The site on this Nocardia antitoxin posed a problem of mixed chemistry: arginines and acidic residues lay among small nonpolar side chains and exposed backbone, so a binder had to cover the surface without stranding its polar groups. The binder was an antibody Fv. All structures and effects described here came from computation rather than experiment.

Target: MAEISIRELRANLARYINDAQDGDEVIILRDGKPAAALVPLEMVEAFDAAEDEMLARTARQRLAENEPTVSMAEVIADLFGDRK

Starting design: VH: EVQLQESGPSLVKPSQTLSLTCSVTGDSLSGDGWSWIRKFPGNKLEYMGYIFDDGSTDYHPSLKSRISITRDTSKNQHYLQLSSVTTEDTATYYCANAGGYYWGEGTLVTVSA VL: DIVLTQSPATLSVTPGDSVSLSCRASQSISSNLHWYQQKSHESPRLLIKYASKLMSGIPSRFSGSGSGTDFTLSINSVETEDFGMYFCQQFRESLYTFGGGTKLEIK

Structure prediction before any mutation:
């Protein structure tokens, strides 16, 4: 995944947004360190839907019994694993 | 569709200032920077510099004392000025968006006495 | 500054051959590399962005691989329209730099 500075983002803002919408995401560096990413809006919606399902599963488990809950980090890892 | 076209003289004398215009037509220009690139005899490419949407610039260090990139947003044009030229500045000059997705056709500028 | 070294300087091939072009960076540039094609009397054309992402309209016989310092452009079964210059370009640091190019020519 390409890693771009804030200055690079400023130089090509519209293009990086268009590329992200087409599934070509980038990582934004701040002071040389990874800070944010440009992602398609559909990815945010998919994450929100997965979080809602995880919370619903946890609620059902608590109503049925005191079983261990699956952590949010485990759910996120399963849904958004390594991408190219 | 973004289209870029360079214009200016094809022959410049040593010690003069090389001045080129890039005219941009088509869709969105907002938020993107614009660049000048040159190709020397022998097929070497060099980014000369960019101008950002806020008017700030980055220049190649070897050109910094001689280069000026400016723009007129009302005309959708940006400009290259390279002062004190020598025969070593003979090249094909391109304008492009900063990321290199869209290029002009290029214009050969010969520096000769 | 970041130096890009392209090899070989010239490749002479027959249409139908498969080839690989190398670009090596003087320091890690992650996947911040573009590949351009320039045919005679034309402007450069972006073939591959982000080291491996094929631009729309570019034939699938072109592919790119690598990250960090070593990058490869591959052409599977070269066609007559593929002859020309190929340049890599980094965008990890300002200003961008180009490699010295590889000339792909008919044998």
């Amino acid at each position: 995944m390409a890693e771009i500075s804030i200055r690079e983002l400023r130089a090509n803002l519209a293009r990086y947004i268009n590329d992200a919408q087409d599934g070509d995401e980038v990582i934004i560096l701040r002071d040389g360190k990874p800070a944010a990413a440009l992602v398609p809006l559909e990815m945010v919606e998919a994450f929100d839907a997965a979080e809602d399902e995880m919370l619903a599963r946890t609620a059902r488990q608590r109503l049925a019994e005191n079983e261990p809950t699956v952590s949010m980090a485990e759910v996120i890892a399963d849904l958004f694993g390594d991408r190219k | 569709e973004v289209q870029l076209q360079e214009s200016g003289p094809s022959l410049v004398k040593p010690s003069q200032t090389l001045s080129l215009t890039c005219s941009v037509t088509g869709d969105s220009l907002s938020g993107d920077g614009w660049s000048w690139i040159r190709k020397f005899p022998g097929n070497k490419l060099e980014y000369m510099g960019y101008i950002f949407d806020d008017g700030s610039t980055d220049y190649h260090p070897s050109l910094k004392s001689r280069i000026s990139i400016t723009r007129d947003t009302s005309k959708n044009q940006h400009y290259l000025q390279l002062s004190s030229v020598t025969t070593e500045d003979t090249a094909t000059y391109y304008c492009a968006n900063a990321g290199g997705y869209y290029w002009g056709e290029g214009t050969l500028v010969t520096v000769s006495a | 500054d970041i130096v890009l070294t392209q090899s070989p300087a010239t490749l002479s091939v027959t249409p139908g051959d498969s080839v690989s072009l190398s670009c090596r960076a003087s320091q890690s540039i992650s996947s911040n590399l573009h590949w351009y094609q320039q045919k005679s009397h034309e402007s450069p054309r972006l073939l591959i962005k982000y080291a491996s992402k094929l631009m729309s309209g570019i034939p699938s016989r072109f592919s790119g691989s690598g990250s960090g310092t070593d990058f490869t452009l591959s052409i599977n079964s070269v066609e007559t329209e593929d002859f020309g210059m190929y340049f890599c370009q980094q965008f990890r640091e300002s200003l961008y730099t180009f490699g010295g190019g590889t000339k792909l020519e008919i044998k």

Numbering is sequential along each chain. In the starting model, VH lay along the target from R7 to D19, while VL met the target's N-terminus and its acidic D19 and D24.

## Trial 1: VH 54 and 101

If I had to sum up VH D54->L with VH Y101->M in a word, the prediction would be worse. The CDR-H2 aspartate had no lasting contact, but the CDR-H3 tyrosine had lain against target R15 and D19 and hydrogen-bonded to both. I suspected the loss of that ring, although the variant could not be placed reliably.

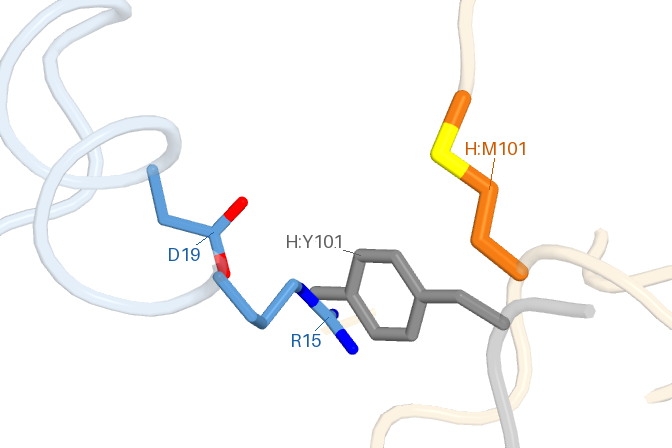
VH Y101->M beside target R15 and D19, with the old side chain gray, the new one orange and target residues blue. Here and below, any dashes link polar atoms that lie close in one sampled model; the text follows the consensus of the predictions, so the two can differ.

## Trial 2: VH 32 and 52

Against the best design so far, VH D32->Y with VH F52->N likely lost on predicted binding. In CDR-H1, the aspartate had hydrogen-bonded to the backbone of target L13 and A14, whereas tyrosine only leaned on A14. In CDR-H2, asparagine added a bond to the target's A11 backbone but gave up contact with R7. Either loss could have mattered.

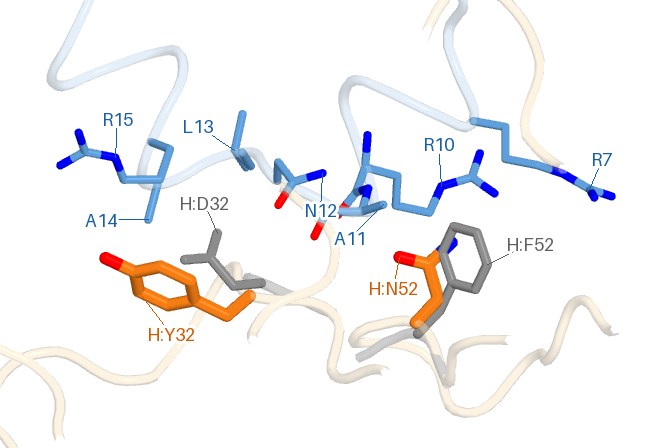
VH D32->Y and F52->N near target R7, A11, L13 and A14.

## Trial 3: VH 101

The computed verdict on VH Y101->H was essentially unchanged binding. Histidine still rested against target R15, but lost the hydrogen bonds and the contact with target D19. A flat ring against the arginine may therefore have supplied much of this position's value. The tyrosine stayed.

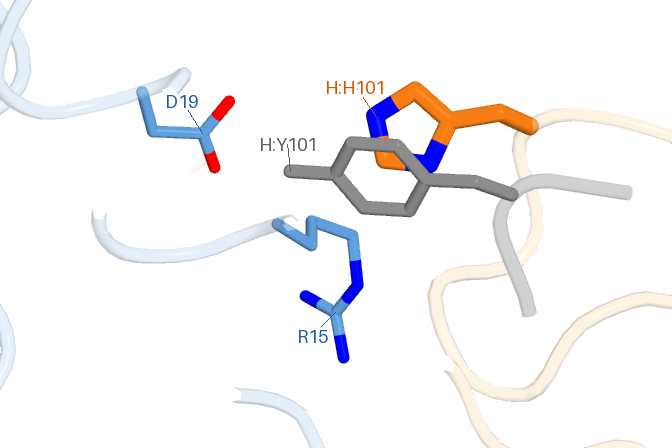
VH Y101->H beside target R15 and D19.

## Trial 4: VH 52 and VL 92

Given VH F52->I and VL R92->W, predicted binding rose. Isoleucine kept the contact with target A11 and let go of R7. In CDR-L3, a salt bridge to target E3 gave way to tryptophan against target L29, and VL S30 lost its hydrogen bond to E3. Covering a leucine can be worth more than an exposed ion pair, though neither swap was tested alone. Both were carried forward.

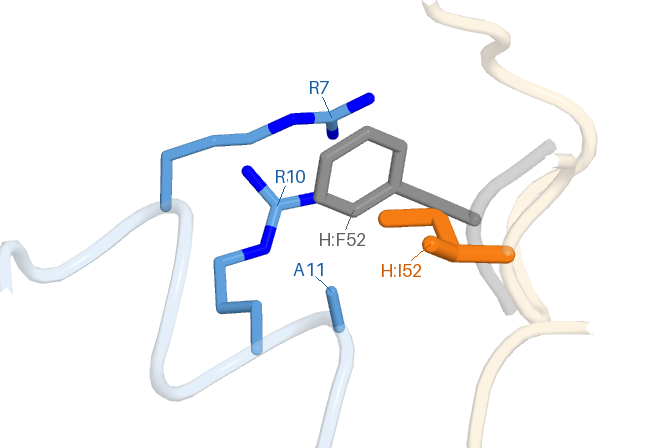
VH F52->I near target R7, R10 and A11.

## Trial 5: VH 32

In a word, the prediction for VH D32->E was neutral. Aspartate had bonded to the target backbone from L13 to R15; the longer glutamate instead formed a salt bridge with R15. VH Y102 also replaced VH Y101 as a hydrogen-bond partner of that arginine. The exchanges apparently balanced, and aspartate was retained.

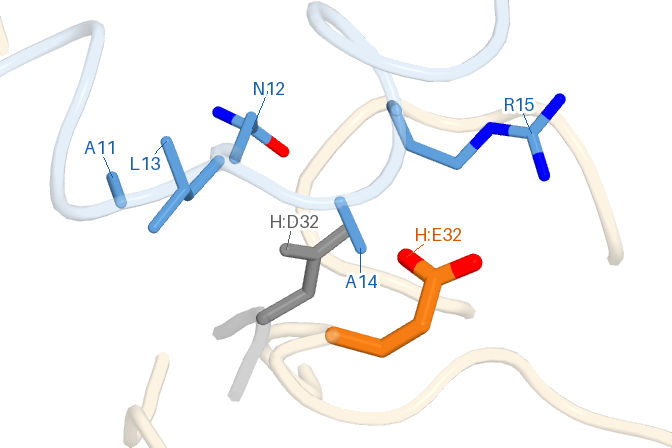
VH D32->E alongside target A11 through R15.

## Trial 6: VL 50 and 91

VL Y50->H with VL F91->L likely lost to the best design so far on modelled binding. The CDR-L2 tyrosine had spanned target A2, Y16, D19, D24 and V26, while histidine reached only A2 and Y16. In CDR-L3, leucine abandoned the phenylalanine's contacts with target A2 and I4 and merely grazed E8. Both smaller side chains seemed to leave useful surface uncovered.

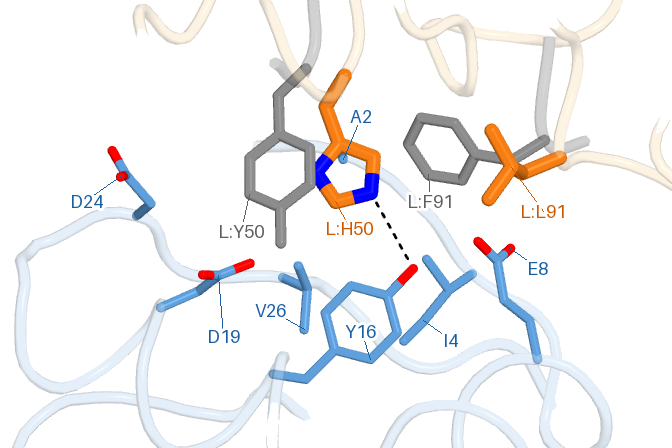
VL Y50->H and F91->L among target A2, I4, E8, Y16, D19, D24 and V26.

## Trial 7: VL 91

The verdict on VL F91->Y was reduced predicted binding. The ring left target A2 and I4 for E8, and VL S30 and VL N32 lost packing against the target's N-terminal stretch. I inferred that the added hydroxyl suited this nonpolar patch poorly. Like leucine before it, tyrosine failed to reproduce phenylalanine's fit.

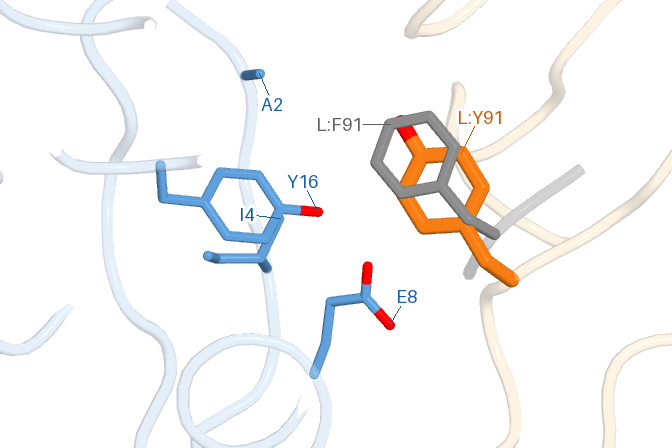
VL F91->Y near target A2, I4, E8 and Y16.

## Trial 8: VH 56 and 101

With VH S56->W and VH Y101->D, predicted binding dropped sharply. In CDR-H2, tryptophan lay against target R7 where serine had hydrogen-bonded to it. Aspartate gained a salt bridge to target R15 but lost the ring's packing and all contact with target D19. An acid near D19 may also have been repelled, although I could not apportion the damage between the swaps.

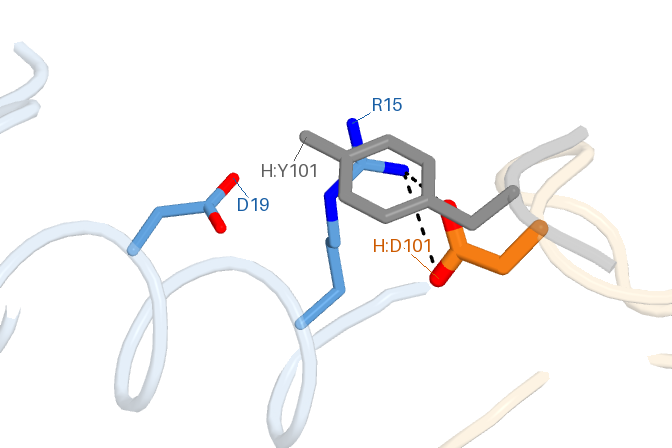
VH Y101->D beside target R15 and D19.

## Trial 9: VL 32

Put briefly, VL N32->I was predicted to be far worse. This CDR-L1 asparagine had sat against target A2 and hydrogen-bonded to the backbone of target E3. Isoleucine's branched, nonpolar side chain cannot make that bond. That was a plausible cause, but the variant gave no trustworthy complex to inspect.

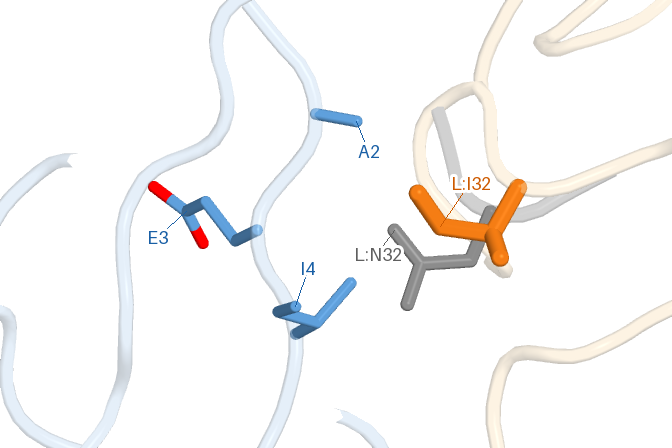
VL N32->I near target A2, E3 and I4.

## Trial 10: VH 32, 98 and 101

Against the best design so far, VH D32->E, A98->S and Y101->D together likely lost heavily on computed binding. Glutamate kept only a contact with target A14, and serine in CDR-H3 skimmed target A11 and N12 as alanine had. Aspartate again paired with target R15 at the expense of the tyrosine's broader contacts. Its presence in two large losses made it my main suspect, without isolating it.

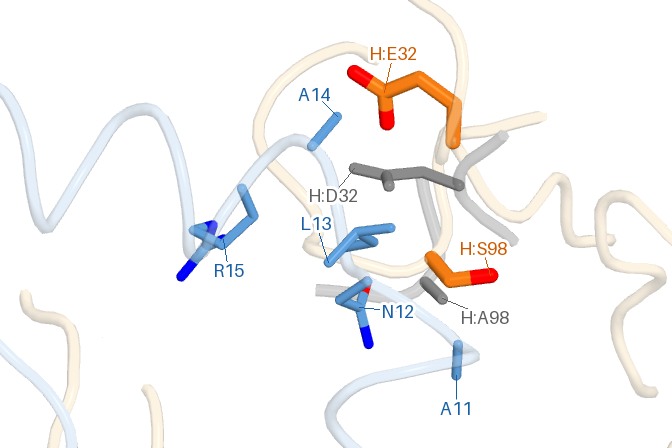
VH D32->E and A98->S alongside target A11 through R15.

## Trial 11: VH 30 and VL 50

For VH S30->Y with VL Y50->N, the modelled verdict was reduced binding. The CDR-H1 position only brushed target A14 before and after. The VL asparagine, however, retained just target A2 from the tyrosine's wide footprint and lost the hydrogen bonds to target R15 and D19. As with histidine, shorter reach seemed the likely problem.

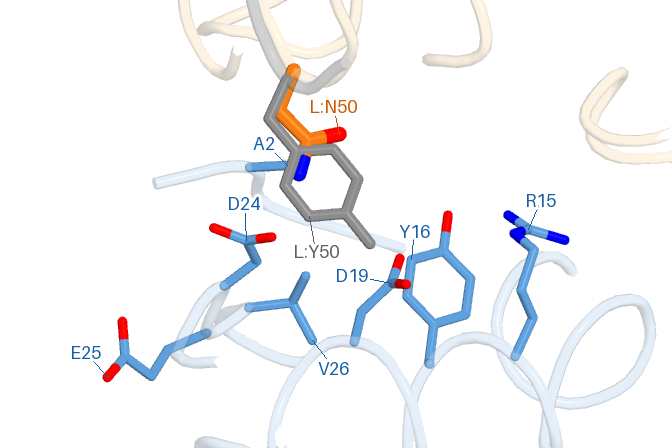
VL Y50->N among target A2, R15, Y16, D19, D24 and V26.

## Trial 12: VH 33

Given VH G33->N, expected binding rose. Glycine in CDR-H1 had bonded to target A11 backbone to backbone; asparagine engaged that backbone with its side chain. Elsewhere, VL F91 gained contact with target E8 and VL W92 with target E3, while VH Y101 lost its bond to target R15. The small amide probably suited the exposed backbone, though subtle reseating may also have helped. The swap was kept.

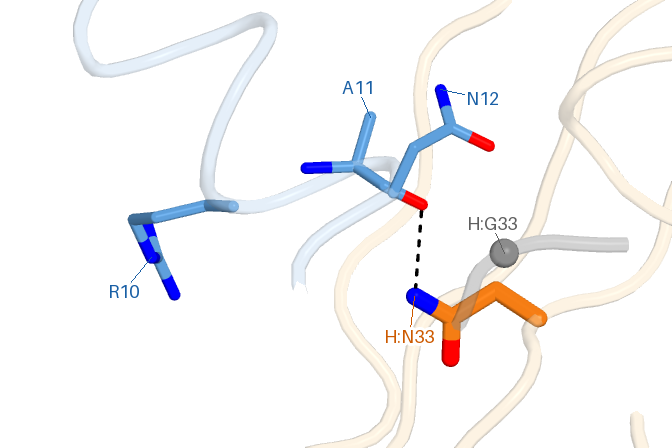
VH G33->N near target R10, A11 and N12.

## Trial 13: VH 29

If I had to sum up VH L29->I, it would be far worse by prediction. The CDR-H1 leucine had nestled against target A14, R15 and N18, and the variant had no dependable placement. Moving the branch closer to the backbone may have disturbed the loop, but no new contacts were available to explain so large an effect.

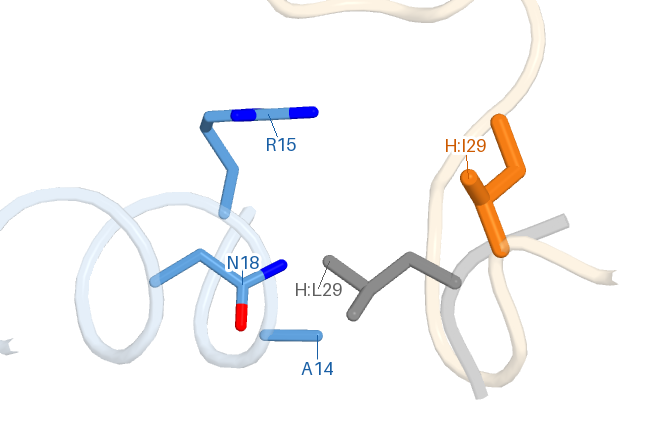
VH L29->I near target A14, R15 and N18.

## Trial 14: VH 54, VL 49 and 92

VH D54->A, VL K49->N and VL W92->H likely lost by a wide margin to the best design so far on predicted binding. The aspartate had by now formed a salt bridge with target R10, the framework lysine had paired with target D19 and D24, and the tryptophan had covered target E3 and L29. Removing complementary charges and a large ring together was plausibly too much, though the resulting arrangement was uncertain.

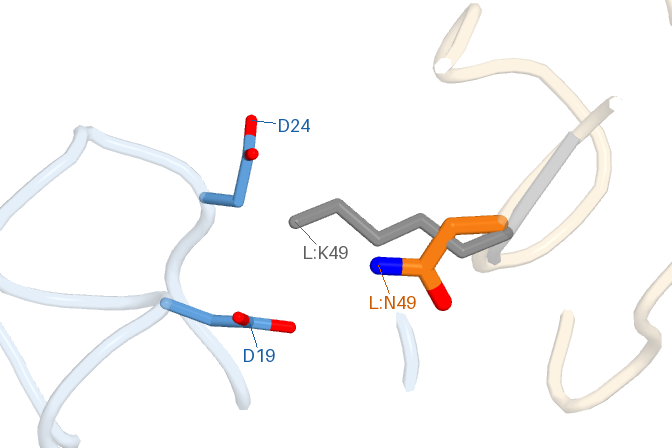
VL K49->N beside target D19 and D24, with the variant laid onto the earlier design's pose.

## Trial 15: VL 94 and 96

The verdict on VL S94->N with VL Y96->M was greatly reduced predicted binding. Within CDR-L3, asparagine preserved serine's contact with target R7. Methionine hardly reached target E8 and N12, both of which the tyrosine had hydrogen-bonded. A thioether is a poor substitute for a phenolic hydroxyl, so I thought this the likelier cause.

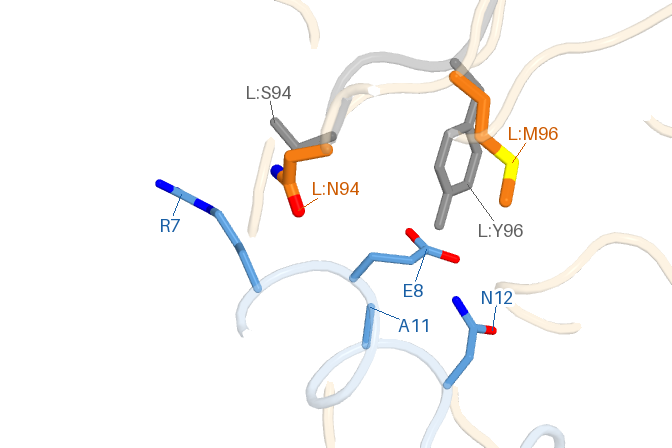
VL Y96->M and S94->N near target R7, E8, A11 and N12.

## Trial 16: VH 98 and 100, VL 93

With VH A98->K, VH G100->T and VL E93->D, modelled binding rose. Where alanine had scarcely met the target, lysine lay against target R15 and hydrogen-bonded to it through its own backbone. VH Y101 also regained its bond to R15. As lysine and arginine are both positive, I inferred a benefit from shape and backbone placement. The other swaps, in CDR-H3 and CDR-L3, made no persistent contact but could have shaped their loops. All three were carried forward.

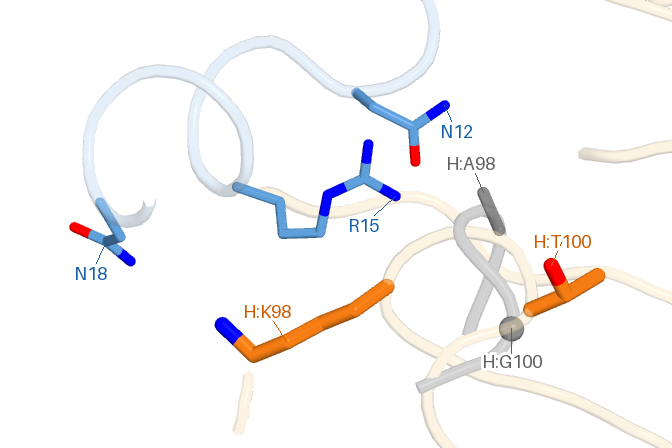
VH A98->K and G100->T near target N12, R15 and N18, with the old binder laid onto the new pose.

## Trial 17: VH 33, VL 93 and 94

My word for the predicted effect of VH N33->A, VL D93->E and VL S94->P would be neutral. Alanine lost the bond to target A11, glutamate just grazed target E8, and proline kept serine's contacts with target R7 and E8. VH K98 let go of target R15, while VH L29 settled against target A14, R15 and N18, perhaps compensating. None of these swaps was adopted.

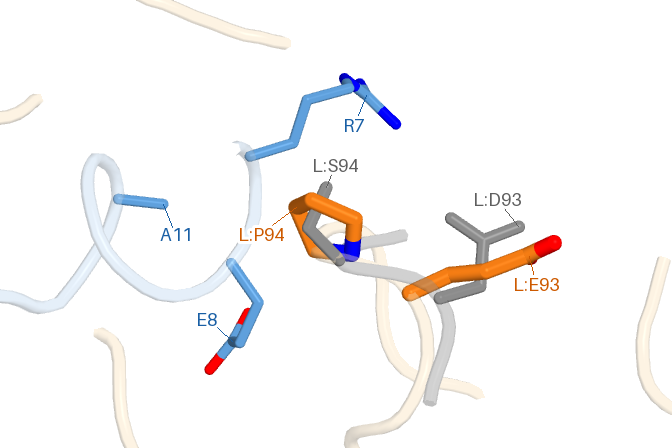
VL S94->P and D93->E near target R7, E8 and A11.

## Trial 18: VH 33 and VL 30

Against the best design so far, VH N33->F with VL S30->H likely lost badly on computed binding. The asparagine had bonded to the backbone of target A11, and the CDR-L1 serine to that of target M1. Rings may have crowded these close approaches, but without a credible model of the complex I could not tell which mattered.

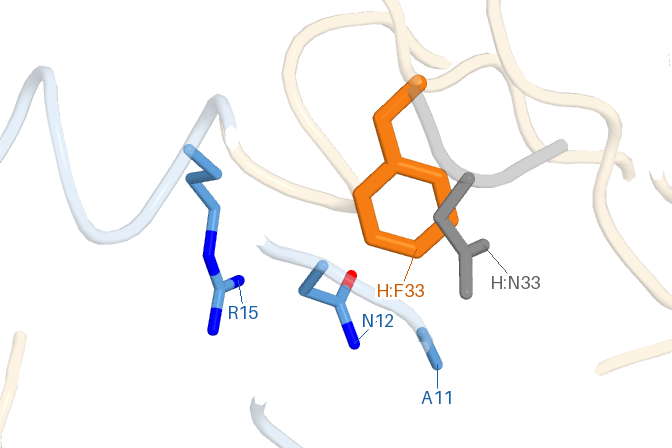
VH N33->F near target A11, N12 and R15.

## What the target wanted

The best design overall came from trial 16 and was predicted to bind far better than the start, with a confidently modelled interface. It carried VH G33->N, F52->I, A98->K and G100->T, together with VL R92->W and E93->D.

Final design: VH: EVQLQESGPSLVKPSQTLSLTCSVTGDSLSGDNWSWIRKFPGNKLEYMGYIIDDGSTDYHPSLKSRISITRDTSKNQHYLQLSSVTTEDTATYYCANKGTYYWGEGTLVTVSA VL: DIVLTQSPATLSVTPGDSVSLSCRASQSISSNLHWYQQKSHESPRLLIKYASKLMSGIPSRFSGSGSGTDFTLSINSVETEDFGMYFCQQFWDSLYTFGGGTKLEIK

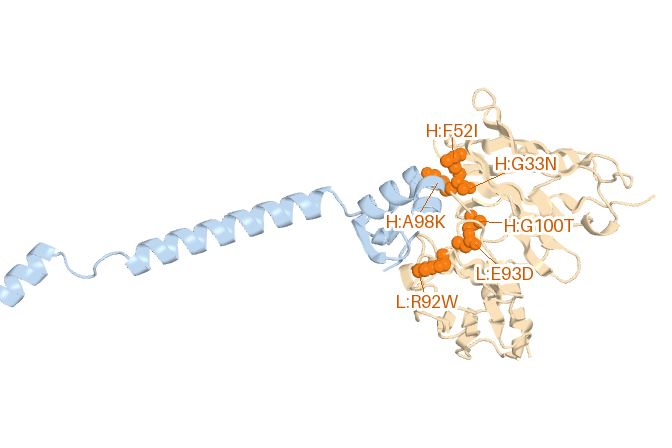
The final complex, with the target pale blue, the binder pale orange and side chains that differ from the start as orange spheres.

On VH, the predictions favored a small polar side chain at 33 for the target's A11 backbone, and asparagine there was the only gain isolated by a single swap. Around target R15 they favored a ring at VH 101, either tyrosine or histidine. VH K98 against that arginine and VH I52 against target A11 each belonged to a favorable combination. VH D58 paired with target R7 but was never varied.

On VL, the predictions favored aromatic coverage: Y50 across the target's Y16, D19 and V26, F91 on its A2 and I4, Y96 bonding to its E8 and N12, and W92 on its L29. They also favored keeping the amide of VL N32 for the target's E3 backbone and, less certainly, the positive charge of VL K49 for target D19 and D24.

The predictions argued against isoleucine at VH 29 or VL 32 and tyrosine at VL 91, each tested alone. From combined swaps, they also discouraged an acid at VH 101, a bulky ring at VH 33 and smaller replacements for the tyrosines at VL 50 and 96. Designs that gained a salt bridge while giving up packing and hydrogen bonds were at best predicted to break even.